User: The target is a bacterial TetR/AcrR family transcriptional regulator.

Target sequence: MNSKTKKTNQSKIILQAAFKCISTRGYANVSMREIADEAGVVLSQIHYYYKNKEGLFVEVIKLMMNDYLVEIEDHLKNGITPKEKISGLIIYFQEVLRGKPKLFRVLYDLSSMALWSETFSKLLSNLFSDVADLIDKYALNNITLKSNLSKYSSIAISRMIFGAMFGTAIQVILDPDEEKLPSALTSIELIFD

Starting nanobody, numbered sequentially along the chain: DVQLVESGGGLVQAGGSLRLSCAASGFIDDSDKMYWGRQAPGKGREWVSDIRWSSGTAYYASSVKGRFTISRDNAKNTLYLQMNNLKPEDTALYYCVKGRAFKFLGGPEVWGQGTQVTVSS

Predicted complex (target, then binder):
Amino acid sequence: MNSKTKKTNQSKIILQAAFKCISTRGYANVSMREIADEAGVVLSQIHYYYKNKEGLFVEVIKLMMNDYLVEIEDHLKNGITPKEKISGLIIYFQEVLRGKPKLFRVLYDLSSMALWSETFSKLLSNLFSDVADLIDKYALNNITLKSNLSKYSSIAISRMIFGAMFGTAIQVILDPDEEKLPSALTSIELIFD
Amino acid sequence: DVQLVESGGGLVQAGGSLRLSCAASGFIDDSDKMYWGRQAPGKGREWVSDIRWSSGTAYYASSVKGRFTISRDNAKNTLYLQMNNLKPEDTALYYCVKGRAFKFLGGPEVWGQGTQVTVSS
Repeated sequence: MNSKTKKTNQSKIILQAAFKCISTRGYANVSMREIADEAGVVLSQIHYYYKNKEGLFVEVIKLMMNDYLVEIEDHLKNGITPKEKISGLIIYFQEVLRGKPKLFRVLYDLSSMALWSETFSKLLSNLFSDVADLIDKYALNNITLKSNLSKYSSIAISRMIFGAMFGTAIQVILDPDEEKLPSALTSIELIFD
Repeated sequence: DVQLVESGGGLVQAGGSLRLSCAASGFIDDSDKMYWGRQAPGKGREWVSDIRWSSGTAYYASSVKGRFTISRDNAKNTLYLQMNNLKPEDTALYYCVKGRAFKFLGGPEVWGQGTQVTVSS
């Protein structure tokens, strides 16, 4: 029944090792051999599951981000009003940003490579679309925004909300001493005023 | 390897009800999403409602919210769409789709052939 669980314990161990290596040293600086060493497997075992480093990294992103998108959806469900739903999302994002900076290092590594790789561009574009679709479906699709914003589709506004969070996160990572910067994300809620 | 077969369409008067079914042959992953779309004559395809297979979380287009209810029966591998208070604007070919819950996961979408719903005034 569970074809997803057929992805073996070993393949998941390899993906976790890859995330650790890449999030620590950057994609460009990590070899498949170094990932094999971290995972405790021989190089041929990696090539059995993942043809090359690009394919391995794609699967790392899919593994990590599936869990985060599930949690994003759950947080968007918990509020009653659209404003409460967005507030819950922002709080969750702040928690992830504070507690999981390595996730963002990997995502920004992917972002820079996506400008030059059709494979990474498609992956990242779909990921961004998925986040915006969740925001739209749970928070914005059924509401009337203020007249100034009504000329924009709810999906366009959802894209802007995520863009603000994603663009602020790299600034937080680069300037960790700016302790009030993460809290500025709550200004997104002003779209409802 | 998954096939989707819709049924339950037909001709109905405005204000009436229909229940669509979509039987899936094959495996549906917990991370999959099932949805109903429709295509009215001369128009593009419109998303109607979706449901996450594992949790049962459902969402609706504003044009059908309050009138349509999506559900699934995991044991029978079947997706349903209960359509109440039907309007002539609901006239369309209704089809079900199986896809991954998120686009970035990749993988092919599987489409049913559709079932016609015609609402007369």

All structures and binding effects here are predictions from computer-modelled interfaces, not measurements.

How does the Thr57Ser variant stack up against the starting binder?

Expert: It is predicted to come out ahead. In the binder's CDR2, Thr57 rests against target Tyr138, whereas the smaller serine hydrogen-bonds to target Lys77, perhaps a better use of the hydroxyl. This variant becomes the parent sequence.

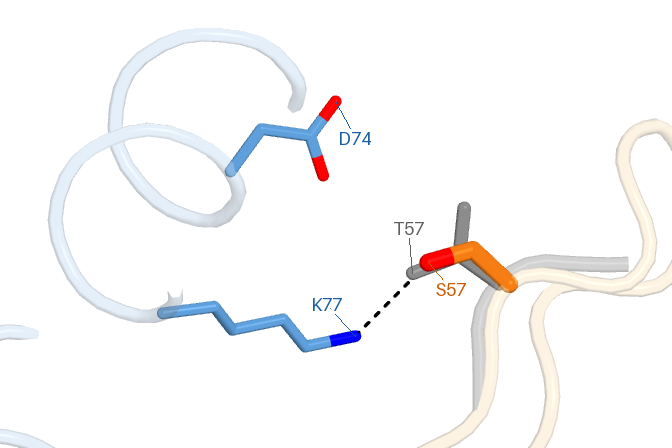
Thr57Ser near target Asp74 and Lys77, with the old binder overlaid on the new pose, the old side chain gray, the new orange and target residues blue. The close-ups each come from a single predicted structure, whose polar contacts are dashed; only those that persist from model to model count as bonds in the text.

User: What do Ser57Thr, Ala58Thr and Phe104Ile together do to recognition?

Expert: Predicted recognition suffers, so the parent sequence stays. Binder Thr57 touches target Lys77 without serine's hydrogen bond, and position 58 loses its faint contact with that lysine. In CDR3, Ile104 keeps target Met65, Leu123, Leu127 and a backbone hydrogen bond to Asp130, but gives up Lys62, Asn66, Leu69 and Asn126. No single edit can be blamed.

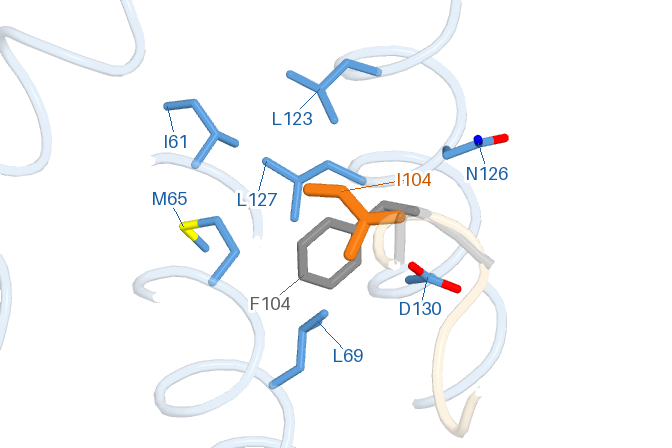
Phe104Ile among target Met65, Leu69, Leu123 and Leu127.

User: Could Leu105Gln give a tighter hold?

Expert: No, the modelled hold is looser, and the edit is dropped. The backbone hydrogen bond to target Lys62 survives, but leucine's packing against target Lys62 and Asn66 gives way to a hydrogen bond with Asn66. In this parent sequence, that exchange apparently does not pay.

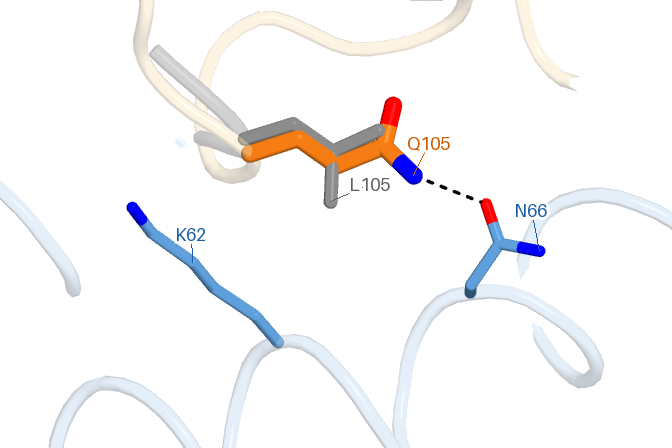
Leu105Gln beside target Lys62 and Asn66.

User: If the binder carried Tyr59Trp, would predicted binding get stronger?

Expert: Yes, it is expected to strengthen. Both rings lie against target Lys137 and Tyr138, and the backbone of binder Ala58 gains a hydrogen bond to target Lys77. The broader indole may cover this patch better and help seat CDR2. Trp59 joins the parent sequence.

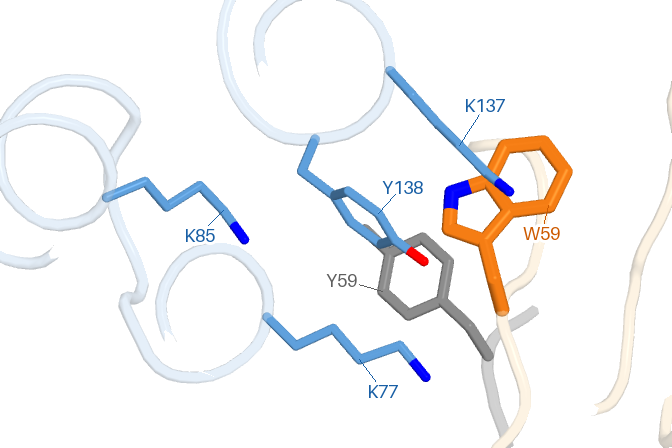
Tyr59Trp with target Lys77, Lys137 and Tyr138.

User: Does Leu105Trp weaken or strengthen the grip?

Expert: It greatly weakens the predicted grip and is not kept. Tryptophan retains leucine's contacts and adds a hydrogen bond to target Asn66. However, binder Phe104 loses touch with that asparagine, and binder Ala58 loses its bond to target Lys77, suggesting that the bulky ring shifts the binder.

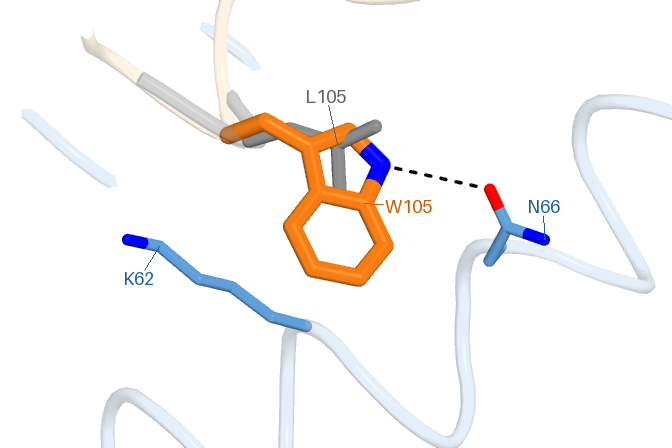
Leu105Trp beside target Lys62 and Asn66.

User: Characterise the combined effect of Asp50Tyr, Phe102Val and Leu105Phe.

Expert: The prediction is strongly unfavourable, and the parent sequence stands. The variant cannot be placed reliably, so its contacts are unknown. The edits remove the charge pairing with target Lys137, shrink the ring covering target Leu69, Val70, Asp130 and Leu134, and enlarge binder position 105. Any of these could contribute.

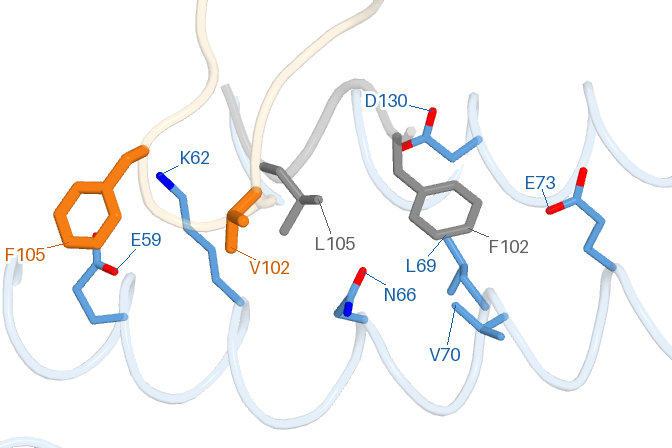
Phe102Val and Leu105Phe overlaid on the earlier design's pose, near target Lys62, Asn66, Leu69 and Val70.

User: How does a variant with Ser57Asp, Phe104Asn and Leu105Tyr compare with the parent sequence?

Expert: It falls far behind in predicted binding and is set aside. No dependable arrangement emerges to explain why. Polar asparagine plausibly suits the target's greasy Met65, Leu123 and Leu127 poorly, but its effect cannot be separated from the other edits.

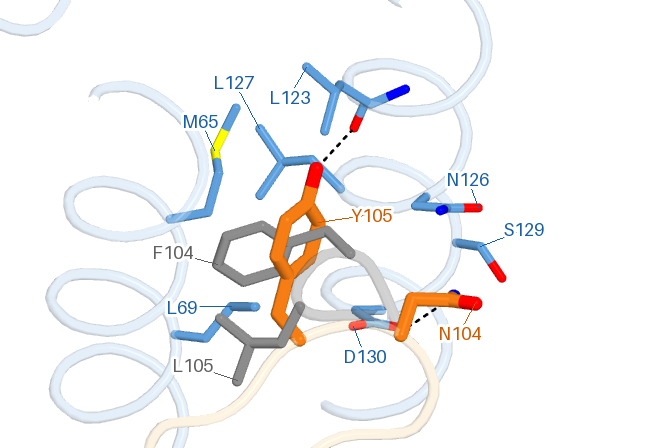
Phe104Asn and Leu105Tyr with target Met65, Leu69, Leu123 and Leu127.

User: How does Arg52Thr affect recognition?

Expert: Computed recognition suffers badly, so Arg52 stays. The arginine lies against target Val70 and forms salt bridges with target Glu73 and Asp74. Short, neutral threonine makes no lasting contact, and binder Ala58 loses its bond to target Lys77. Reach and positive charge probably both matter.

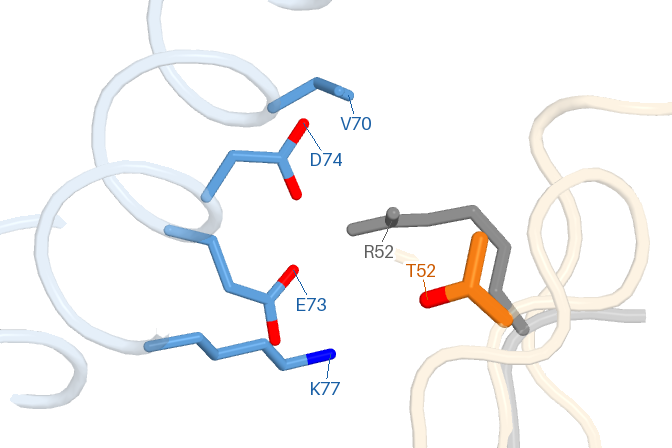
Arg52Thr near target Val70, Glu73, Asp74 and Lys77.

User: Could Leu105Tyr alone tighten the hold?

Expert: No, a much looser hold is predicted, and the parent sequence is unchanged. Leucine fits against target Lys62 and Asn66, while the tyrosine variant has no trustworthy placement. Together with the tryptophan result, this suggests that large aromatics fit poorly here.

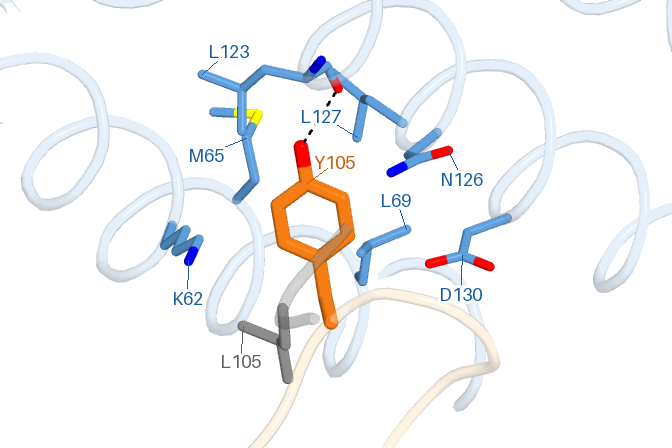
Leu105Tyr with target Lys62, Met65, Leu69 and Leu123.

User: With Ser31Leu, Ser55Asp and Phe104Ile, would modelled binding get stronger?

Expert: Yes, it is predicted to get much stronger, and all three edits enter the parent sequence. Neither serine has a stable target contact. Now Leu31 in CDR1 meets target Asn66, as does binder Phe102. Binder Asp55 sits near target Asp74, a like-charge pairing that does not explain a gain. Binder Ile104 loses target Lys62, Asn66 and Leu69 but keeps Met65, Leu123, Asn126, Leu127 and the backbone bond to Asp130.

The new packing may help, but no edit earns individual credit. Phe104Ile also appears in the unfavourable second round, so the accompanying changes matter.

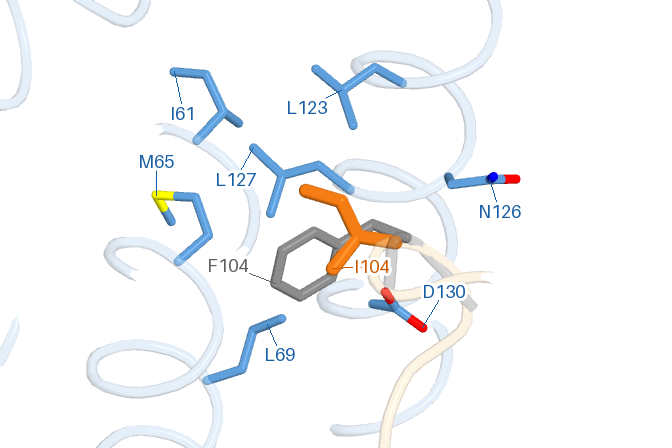
Phe104Ile among target Met65, Leu123, Asn126, Leu127 and Asp130.

User: Does Arg52Tyr strengthen or weaken the grip?

Expert: It sharply weakens the computed grip and is discarded. Tyrosine touches and hydrogen-bonds to target Glu73, but arginine's salt bridges are gone. Binder Ala58 also loses its bond to target Lys77, and binder Phe102 its contact with target Asn66. A neutral hydrogen bond seems a poor substitute for charge on this acidic patch.

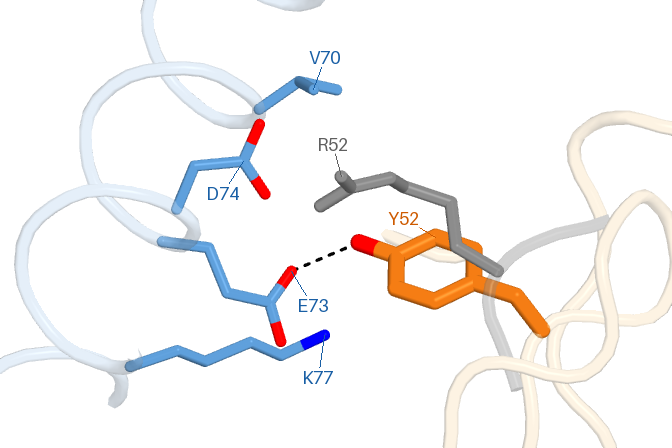
Arg52Tyr near target Val70, Glu73, Asp74 and Lys77.

User: Characterise Phe27Asn, Asp50Pro and Leu105Arg together.

Expert: They are highly unfavourable for predicted binding, and none is kept. In the parent sequence, Phe27 grazes target Lys4, Asp50 pairs with target Lys137, and Leu105 lies against target Lys62 and Asn66. Losing the salt bridge or bringing arginine near a lysine could hurt, but the variant's position is too uncertain to tell.

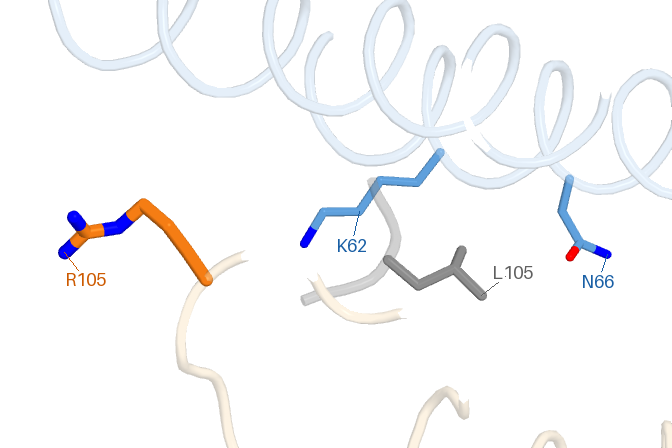
Leu105Arg overlaid on the earlier design's pose, beside target Lys62 and Asn66.

User: How does Leu105Gln stack up against the current parent sequence?

Expert: It is roughly level in the predictions, so leucine stays. Glutamine keeps the backbone bond to target Lys62 and adds a hydrogen bond to that residue's backbone. Leucine's packing is lost, as is binder Phe102's contact with target Asn66. The same edit is harmful in round three, so its cost appears to depend on the surrounding sequence.

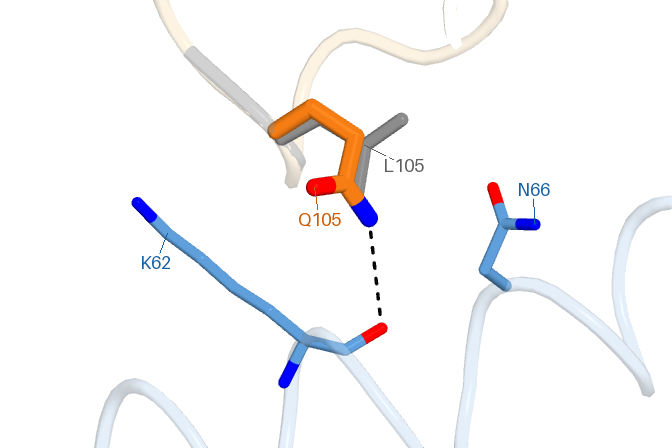
Leu105Gln with target Lys62 and Asn66.

User: What does Leu105Asn do to recognition?

Expert: Modelled recognition looks essentially the same, and the parent sequence is retained. Asparagine gives up leucine's packing and the backbone bond to target Lys62, but hydrogen-bonds to target Asn66, which may compensate in this setting.

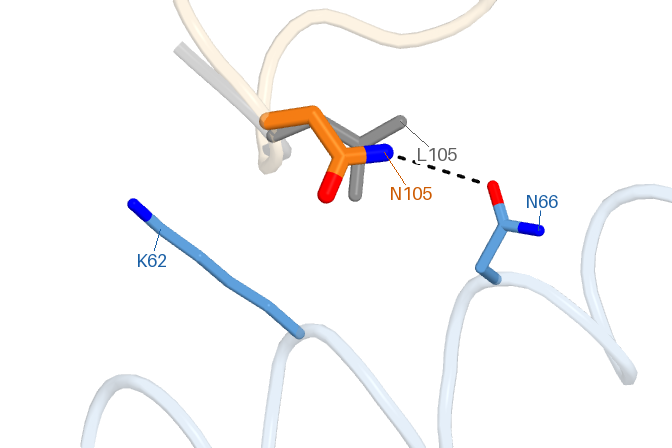
Leu105Asn beside target Lys62 and Asn66.

User: Could Asp50Gly give a tighter hold?

Expert: No, the expected hold is far looser, so Asp50 stays. Glycine makes no persistent contact, and the salt bridge to target Lys137 disappears, along with the one from binder Lys33 to target Glu73. Some like-charge pairings vanish too, including binder Asp50 with target Glu73, but that relief apparently cannot offset the losses.

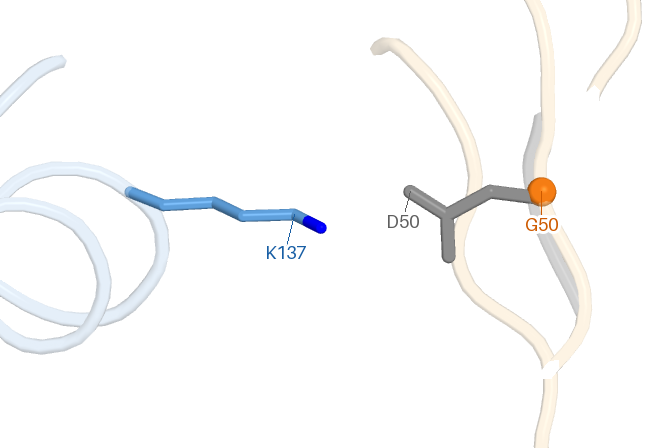
Asp50Gly near target Lys137.

User: Which design is best overall, and what does this target want from a binder?

Expert: The best carries Ser31Leu, Ser55Asp, Thr57Ser, Tyr59Trp and Phe104Ile. It is predicted to bind far better than the start, with a confidently modelled interface.

Final sequence: DVQLVESGGGLVQAGGSLRLSCAASGFIDDLDKMYWGRQAPGKGREWVSDIRWSDGSAWYASSVKGRFTISRDNAKNTLYLQMNNLKPEDTALYYCVKGRAFKILGGPEVWGQGTQVTVSS

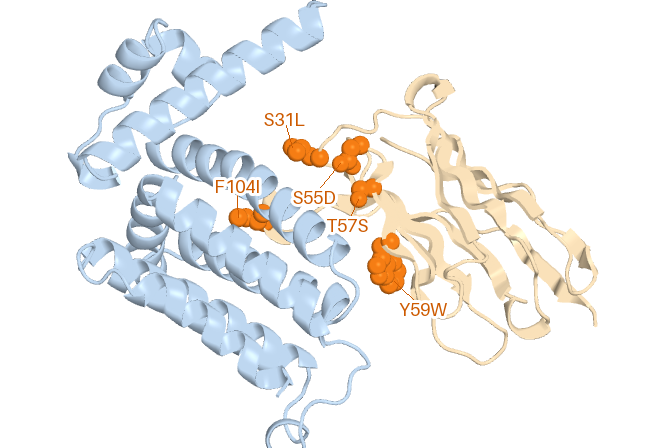
The final complex, with the target pale blue, the binder pale orange and side chains that differ from the start as orange spheres.

The predictions favour matched charges in CDR2: binder Arg52 against target Glu73 and Asp74, and binder Asp50 against target Lys137. They also favour a small hydrogen-bonding serine at binder position 57, facing target Lys77, and a broad tryptophan at 59, over target Lys137 and Tyr138.

The preferred model adds hydrophobic packing, although no round isolates these positions: binder Leu31 on target Asn66, binder Phe102 on target Leu69, Val70 and Leu134, and binder Ile104 on target Met65, Leu123 and Leu127. Binder Lys33 and Lys103 supply salt bridges to target Glu73 and Asp133, respectively.

At binder position 105, the predictions favour leucine, with glutamine or asparagine tolerated in the final design. They argue against large aromatics there, and against removing the charges at 50 and 52.